# Tuning an antibody against an XRE family regulator

The target is an XRE family transcriptional regulator from Paenibacillus, or possibly one domain of it. Its site combines helical surfaces with two loops, and the binder was an antibody Fv. Every structure and binding outcome here was computed, and none was measured in an assay.

Target sequence: MDLHPGEIMKLCRIRKKLSQEKLAIDINEIYLAQLTYQMQISRIEAGIEEPNEQLKSAIERALGRLIWTQNNKEA

Starting heavy and light chains: VH: EVQLVQSGAEVKKPGESLKISCKGSGYDLSEILLGWVRQMPGKGLEWMGIINPVYSRTRYSPSFQGQVTISADKSISTAYLQWSSLKASDTAMYYCARVLFSIGFFDFWGQGTLVTVSS VL: DIVMTQSPDSLAVSLGERATINCKSSQSLLEVSNGLYELAWYQQKPGQPPKLLIYWGSIRFSGVPDRFSGSGSGTDFTLTISSLQAEDVAVYYCQQDTGKTYTFGQGTKVEIK

Numbering runs sequentially along each chain. Antibody residues are labelled heavy or light, and unlabelled residues are the target's. Initially, the heavy chain covered Glu29 to Gln34, while the light chain met Arg61 and Gly64 to Leu66. Each variant was built on, and compared with, the best design so far.

## Arg61 and the neighbouring loop

The first variant combined heavy Gly104Gln (CDR-H3) with light Ile59Asn (CDR-L2). The glycine grazed Arg61, and the isoleucine had no stable contact. Where these mutations were made, predicted affinity climbed, and both were kept. Heavy Gln104 packed against Arg61 and hydrogen-bonded to it, while light Asn59 stayed uninvolved. The added polar side chain probably helped, though it was not tested alone.

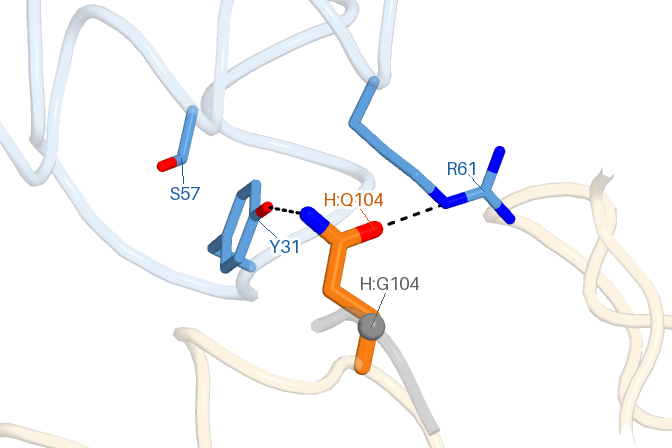
Heavy Gly104Gln near Tyr31, Ser57 and Arg61, with the old side chain gray, the new one orange and target residues blue. These views use one predicted model apiece and draw its polar contacts as dashes; some don't hold up in repeat predictions, and the text doesn't count them.

Light Ser33Trp and light Glu38Asp (both CDR-L1) replaced a serine that now only brushed Arg65 and a glutamate salt-bridged to Arg61. The predicted binding call was a gain, and both were carried forward. The tryptophan lay against Cys12, Arg65 and Leu66, whereas the shorter aspartate lost steady contact. The broad ring may have outweighed the missing salt bridge.

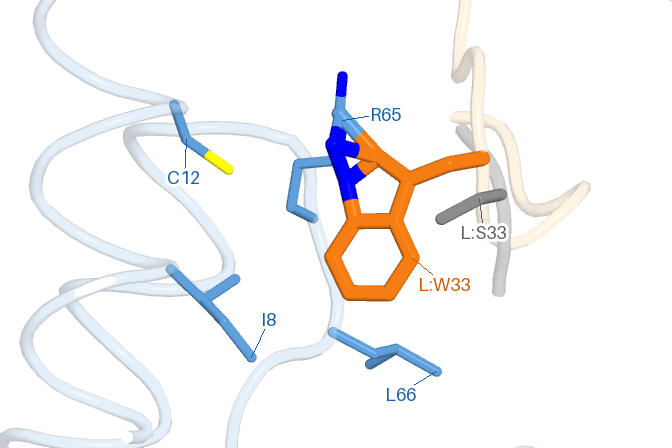
Light Ser33Trp with Ile8, Cys12, Arg65 and Leu66.

## CDR-H2 and the rim of the site

Heavy Arg57Lys (CDR-H2) came with heavy Leu100Arg (CDR-H3). The original arginine packed against Leu32 and Gln34 and hydrogen-bonded to the Ala33 backbone; the leucine made no lasting contact. The change was neutral for predicted binding and was not kept. The lysine retained only Leu32, and heavy Arg100 skimmed Ala75. A new hydrogen bond from heavy Tyr55 to the Gln34 backbone may have compensated.

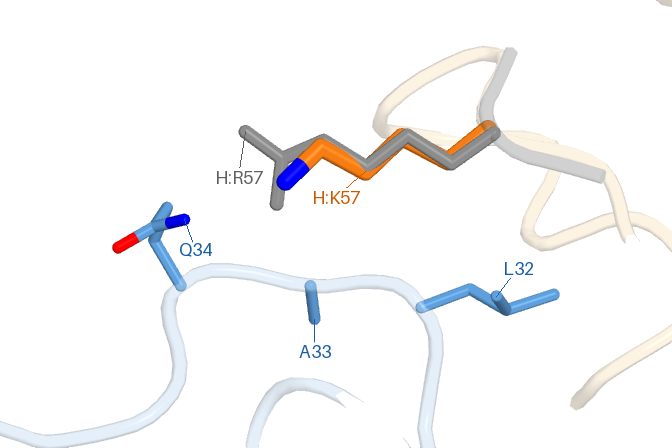
Heavy Arg57Lys with Leu32, Ala33 and Gln34.

Light Leu36Ala (CDR-L1) trimmed a side chain resting on Leu66, while light Phe61Arg (CDR-L2) replaced one without steady contact. The bottom line was essentially unaffected predicted binding, so neither was retained. Neither new residue engaged the target, although light Tyr55 picked up Glu74. The leucine's contact therefore seemed dispensable in this combination.

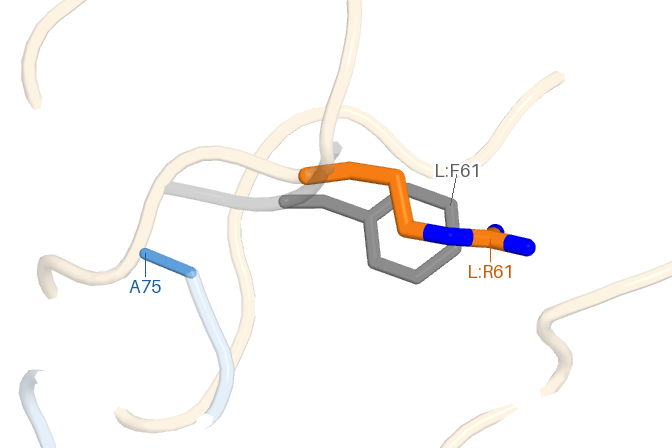
Light Phe61Arg with Ala75.

Light Ser58Gly (CDR-L2) altered a non-contacting residue, and light Gly99Ala (CDR-L3) one that just reached Ile30 and Arg61. Once both were in place, the antibody was predicted to bind about as before, and they were set aside. The alanine packed against Ile30, and light Asp38 formed a salt bridge with Arg61. A methyl group apparently fitted here, without clear benefit.

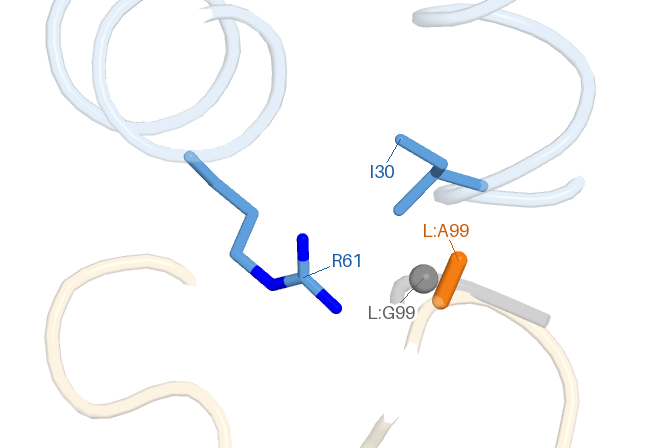
Light Gly99Ala with Ile30 and Arg61.

Light Asn34Glu (CDR-L1) and light Asn59Asp introduced two acids. The first asparagine lay against Leu66, while the second had no steady partner. Against the best design so far, predicted affinity was lower, and the pair was dropped. Neither acid held a contact, so the lost packing or the added negative charge could have been responsible.

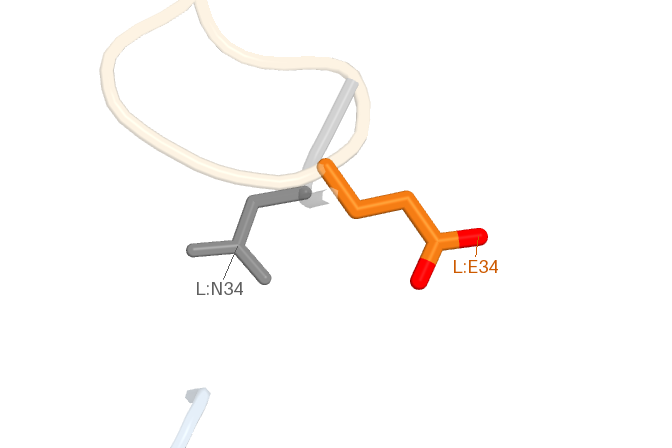
Light Asn34Glu, with the old binder laid onto the new pose and no target residue near enough to draw.

Heavy Ser30Thr (CDR-H1) was paired with heavy Thr58Ala (CDR-H2). The serine made a backbone hydrogen bond with Gln54, and the threonine grazed Leu32. With these mutations, predicted affinity climbed, and both were kept. The new residues only brushed those same partners, which does not explain the gain. An indirect effect is possible, since heavy Tyr55 gained a hydrogen bond to the Gln34 backbone, though that bond had also appeared in neutral variants.

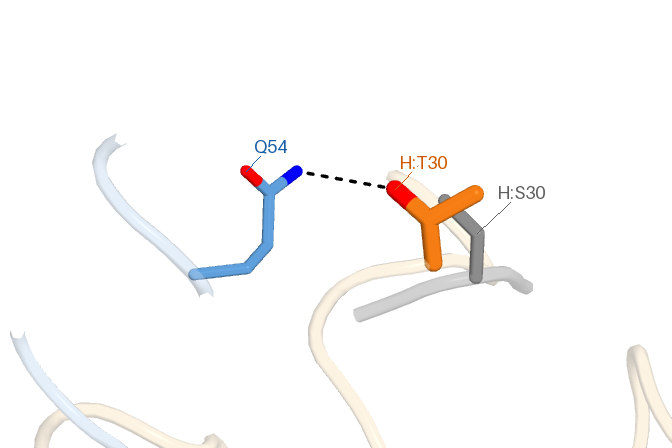
Heavy Ser30Thr with Gln54.

## Around CDR-L3 and CDR-L1

Heavy Ile50Val (CDR-H2) shortened a residue skimming Leu32, and light Asp97Arg (CDR-L3) reversed a charge salt-bridged to Arg61. The computed binding call was a large loss, and the variant was discarded. The valine still skimmed Leu32, but the new arginine sat close to Arg61 and the pose shifted. Repulsion between the positive charges was the likeliest cause.

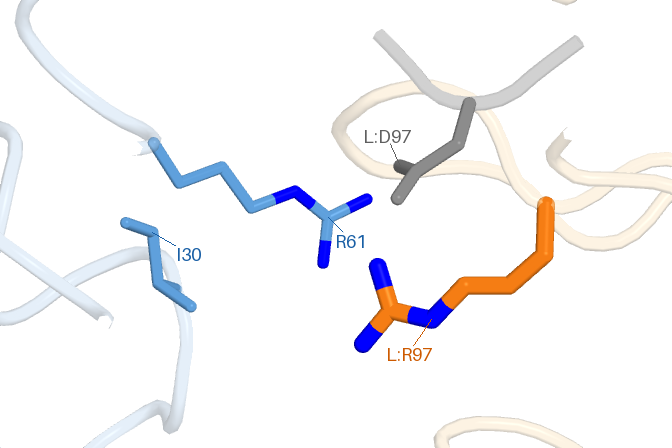
Light Asp97Arg with Ile30 and Arg61.

Heavy Leu33Ile (CDR-H1) reshaped a residue packed against Tyr31, while light Gly99His enlarged the glycine near Ile30 and Arg61. The change badly hurt predicted binding and was rejected. The isoleucine kept Tyr31, and the histidine met Ile30 and hydrogen-bonded to Arg61, so the contacts do not explain the loss. Altered branching or excess bulk may have strained the fit.

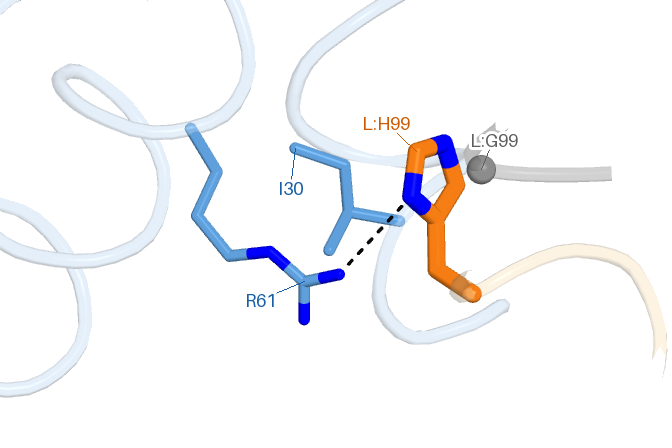
Light Gly99His with Ile30 and Arg61.

Heavy Ser102Val (CDR-H3) and light Val32Gln (CDR-L1) replaced a serine grazing Ser57 and a valine seated against Gly64. The bottom line was poorer predicted binding, and neither was kept. Heavy Val102 still grazed Ser57, while the glutamine only brushed Gly64 and Arg65. A compact, nonpolar side chain may sit better against this glycine.

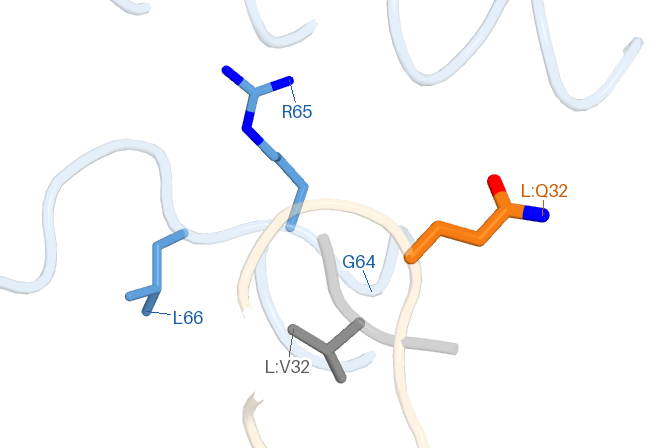
Light Val32Gln with Gly64, Arg65 and Leu66.

Light Trp33Thr removed the ring now lying across Cys12, Arg15 and Arg65, and light Asp38Arg replaced an acid without steady contact. Once both were introduced, the antibody was predicted to bind far more loosely, and they were dropped. The pose shifted, with the threonine meeting Glu60 and Leu66 and the arginine pressing against Arg61. Lost aromatic surface and charge repulsion were both plausible causes.

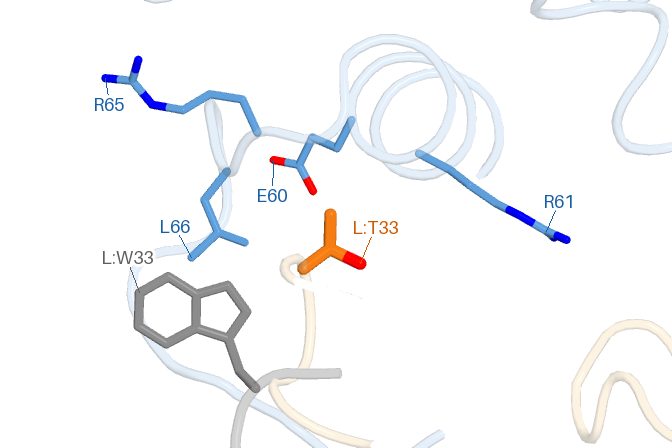
Light Trp33Thr with Glu60, Arg61, Arg65 and Leu66, the old binder laid onto the new pose.

## The stretch from Tyr31 to Gln34

Heavy Tyr55Arg and heavy Arg57Phe both lay in CDR-H2. The tyrosine covered Ala33 and Gln34, the arginine covered Leu32, and each hydrogen-bonded to this loop's backbone. Relative to the best design so far, predicted affinity was far lower, and the variant was abandoned. No reliable pose emerged, perhaps because two neighbouring anchors were disturbed together.

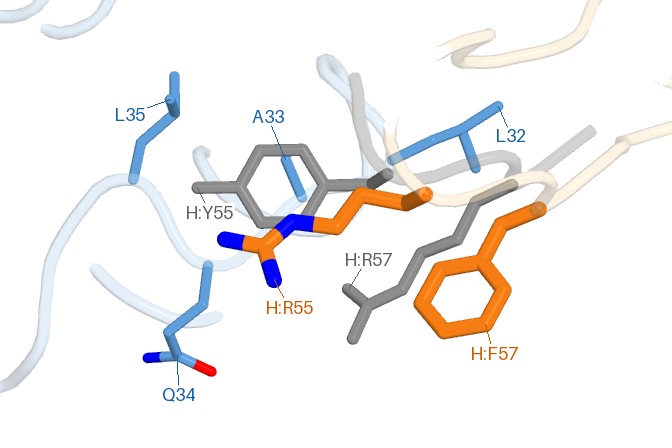
Heavy Tyr55Arg and heavy Arg57Phe with Leu32, Ala33, Gln34 and Leu35.

Heavy Leu33Arg changed the leucine against Tyr31, alongside light Leu30Phe (CDR-L1) at a non-contacting position. Where these were made, predicted affinity fell steeply, so neither stayed. The arginine kept Tyr31 and bonded to the Ile30 backbone, while the phenylalanine remained unengaged. Light Trp33 lost Arg15 and light Trp56 lost Leu66, suggesting a disturbed fit across the interface.

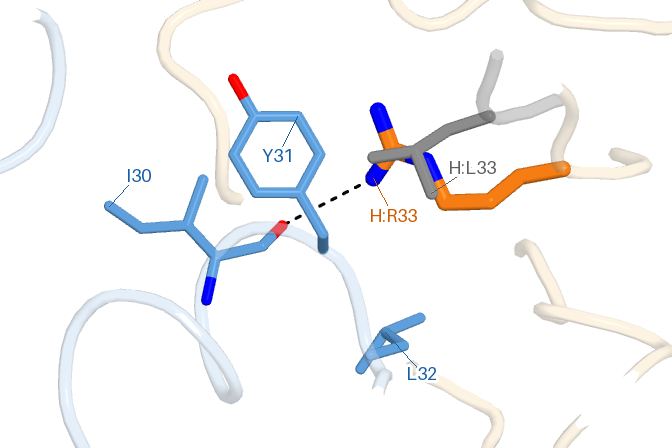
Heavy Leu33Arg with Ile30, Tyr31 and Leu32.

Heavy Leu33Gly removed that same leucine, and heavy Asn52Gln (CDR-H2) lengthened a residue that bonded to the Tyr31 backbone and packed against Leu32. The predicted binding call was a severe loss, and the pair was discarded. The antibody could not be placed with confidence. Recognition of Tyr31 probably depended on closely matched side-chain sizes.

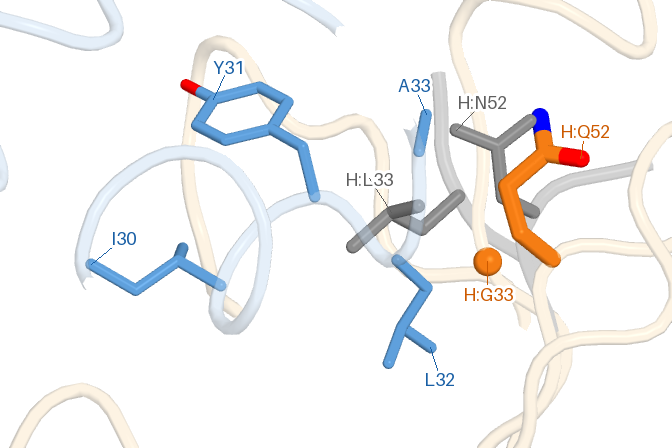
Heavy Asn52Gln and heavy Leu33Gly with Ile30, Tyr31, Leu32 and Ala33.

Heavy Phe101Leu (CDR-H3) replaced a ring against Tyr31 and Gln54, and light Val32Pro replaced the valine on Gly64. The change greatly hurt predicted binding and was not retained. In a shifted pose, the leucine kept only Tyr31 and the proline merely grazed Gly64. Either the smaller packing surface or proline's backbone constraint could have unseated the antibody.

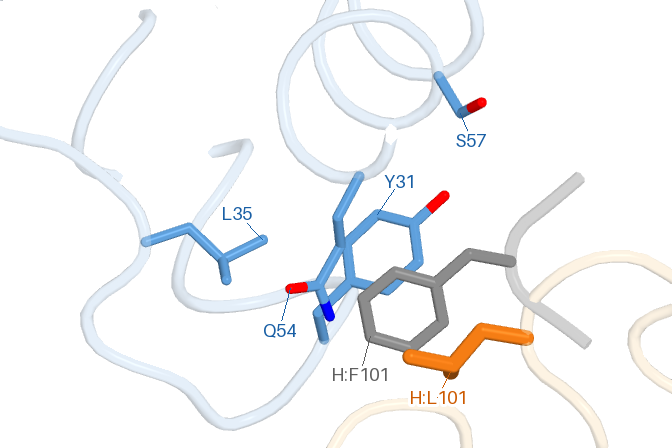
Heavy Phe101Leu with Tyr31, Leu35, Gln54 and Ser57.

Heavy Tyr55Val and light Trp56Glu (CDR-L2) removed aromatics, the first from Ala33 and Gln34 and the second from Leu66. The bottom line was much poorer predicted binding, and both were rejected. The pose moved, the valine only skimmed Leu32 and Ala33, and the glutamate found no partner. Neither replacement seemed able to supply a ring's broad packing surface.

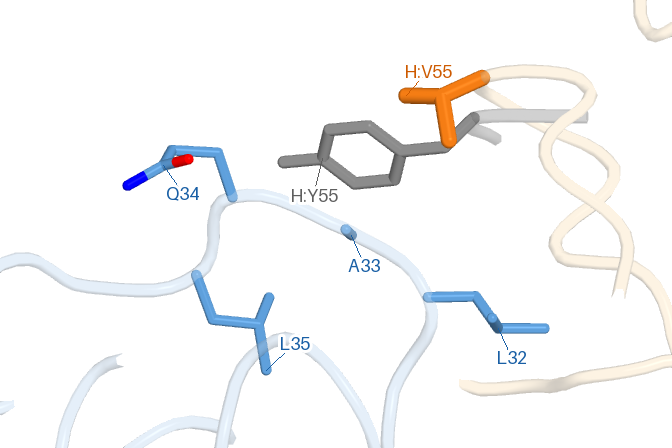
Heavy Tyr55Val with Leu32, Ala33, Gln34 and Leu35.

## Heavy-chain loops and CDR-L1

Heavy Arg57Lys returned, now with light Asn34Gly. The arginine held Leu32 and the Ala33 backbone, while the asparagine brushed Arg65. Once both were present, the antibody was predicted to bind more loosely, and they were dropped. The lysine kept only Leu32, and the glycine lost contact. Because this lysine had appeared in a neutral variant, and replacing this asparagine had accompanied an earlier loss, suspicion fell tentatively on the light-chain mutation.

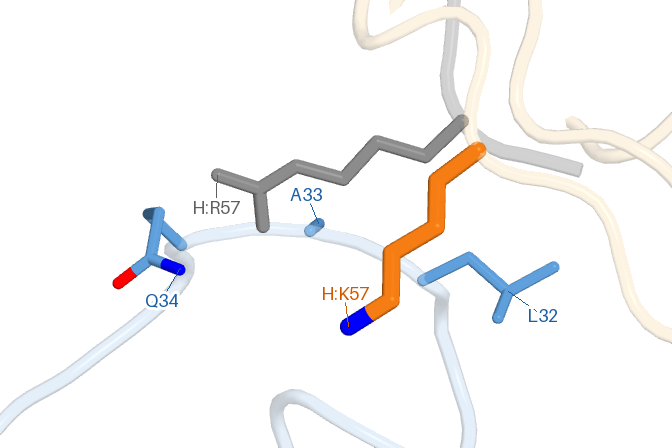
Heavy Arg57Lys with Leu32, Ala33 and Gln34.

Heavy Gln104Asp changed a residue packed against Arg61, and light Val32Ser changed the valine on Gly64. Compared with the best design so far, predicted affinity was far lower, and neither was kept. The aspartate salt-bridged to Arg61 and hydrogen-bonded to Tyr31, while the serine's backbone bonded to that of Gly64. These contacts do not explain the result, although the cost of stripping water from a charge, or the lost valine packing, might.

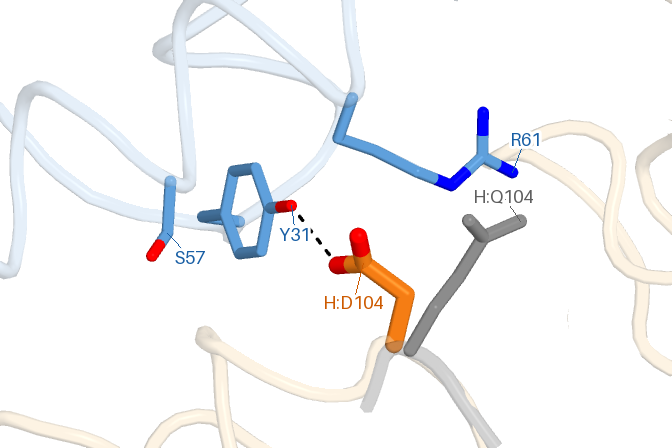
Heavy Gln104Asp with Tyr31, Ser57 and Arg61.

## What this target wants

The best design overall carried heavy Ser30Thr, Thr58Ala and Gly104Gln, with light Ser33Trp, Glu38Asp and Ile59Asn. It was predicted to bind far better than the starting antibody, with moderate confidence in its interface.

Final sequences: VH: EVQLVQSGAEVKKPGESLKISCKGSGYDLTEILLGWVRQMPGKGLEWMGIINPVYSRARYSPSFQGQVTISADKSISTAYLQWSSLKASDTAMYYCARVLFSIQFFDFWGQGTLVTVSS VL: DIVMTQSPDSLAVSLGERATINCKSSQSLLEVWNGLYDLAWYQQKPGQPPKLLIYWGSNRFSGVPDRFSGSGSGTDFTLTISSLQAEDVAVYYCQQDTGKTYTFGQGTKVEIK

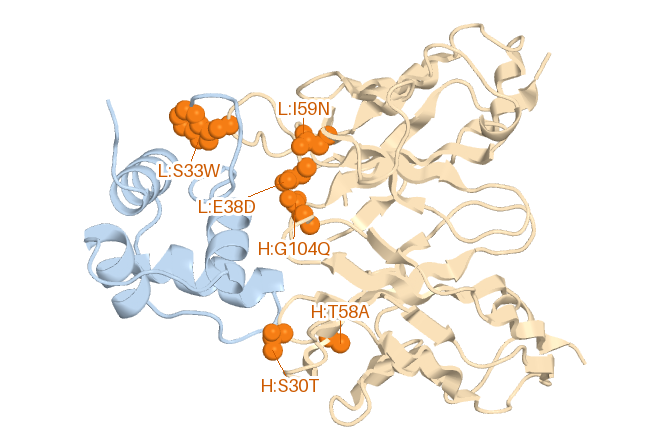
The final complex, with the target pale blue, the binder pale orange and side chains that differ from the start as orange spheres.

Because mutations came in pairs, preferences at single positions remain inferences. The predictions favored heavy Leu33 and an aromatic heavy Phe101 against Tyr31. Along Glu29 to Gln34, they favored side chains that both pack and hydrogen-bond to the target backbone: heavy Asn52, Tyr55, Arg57 and the unvaried Arg59. At Arg61, they favored acidic light Asp97 together with neutral heavy Gln104.

On the light-chain side, the predictions favored compact Val32 on Gly64, broad Trp33 over Cys12, Arg15 and Arg65, and Trp56 on Leu66, with light Asn34 left alone and a small residue at light position 99. They disfavored positive charge beside Arg61, shrinking the contacting aromatics, and replacing heavy Leu33 or light Val32. An extra hydrogen bond or salt bridge was not, by itself, a sign of better predicted binding.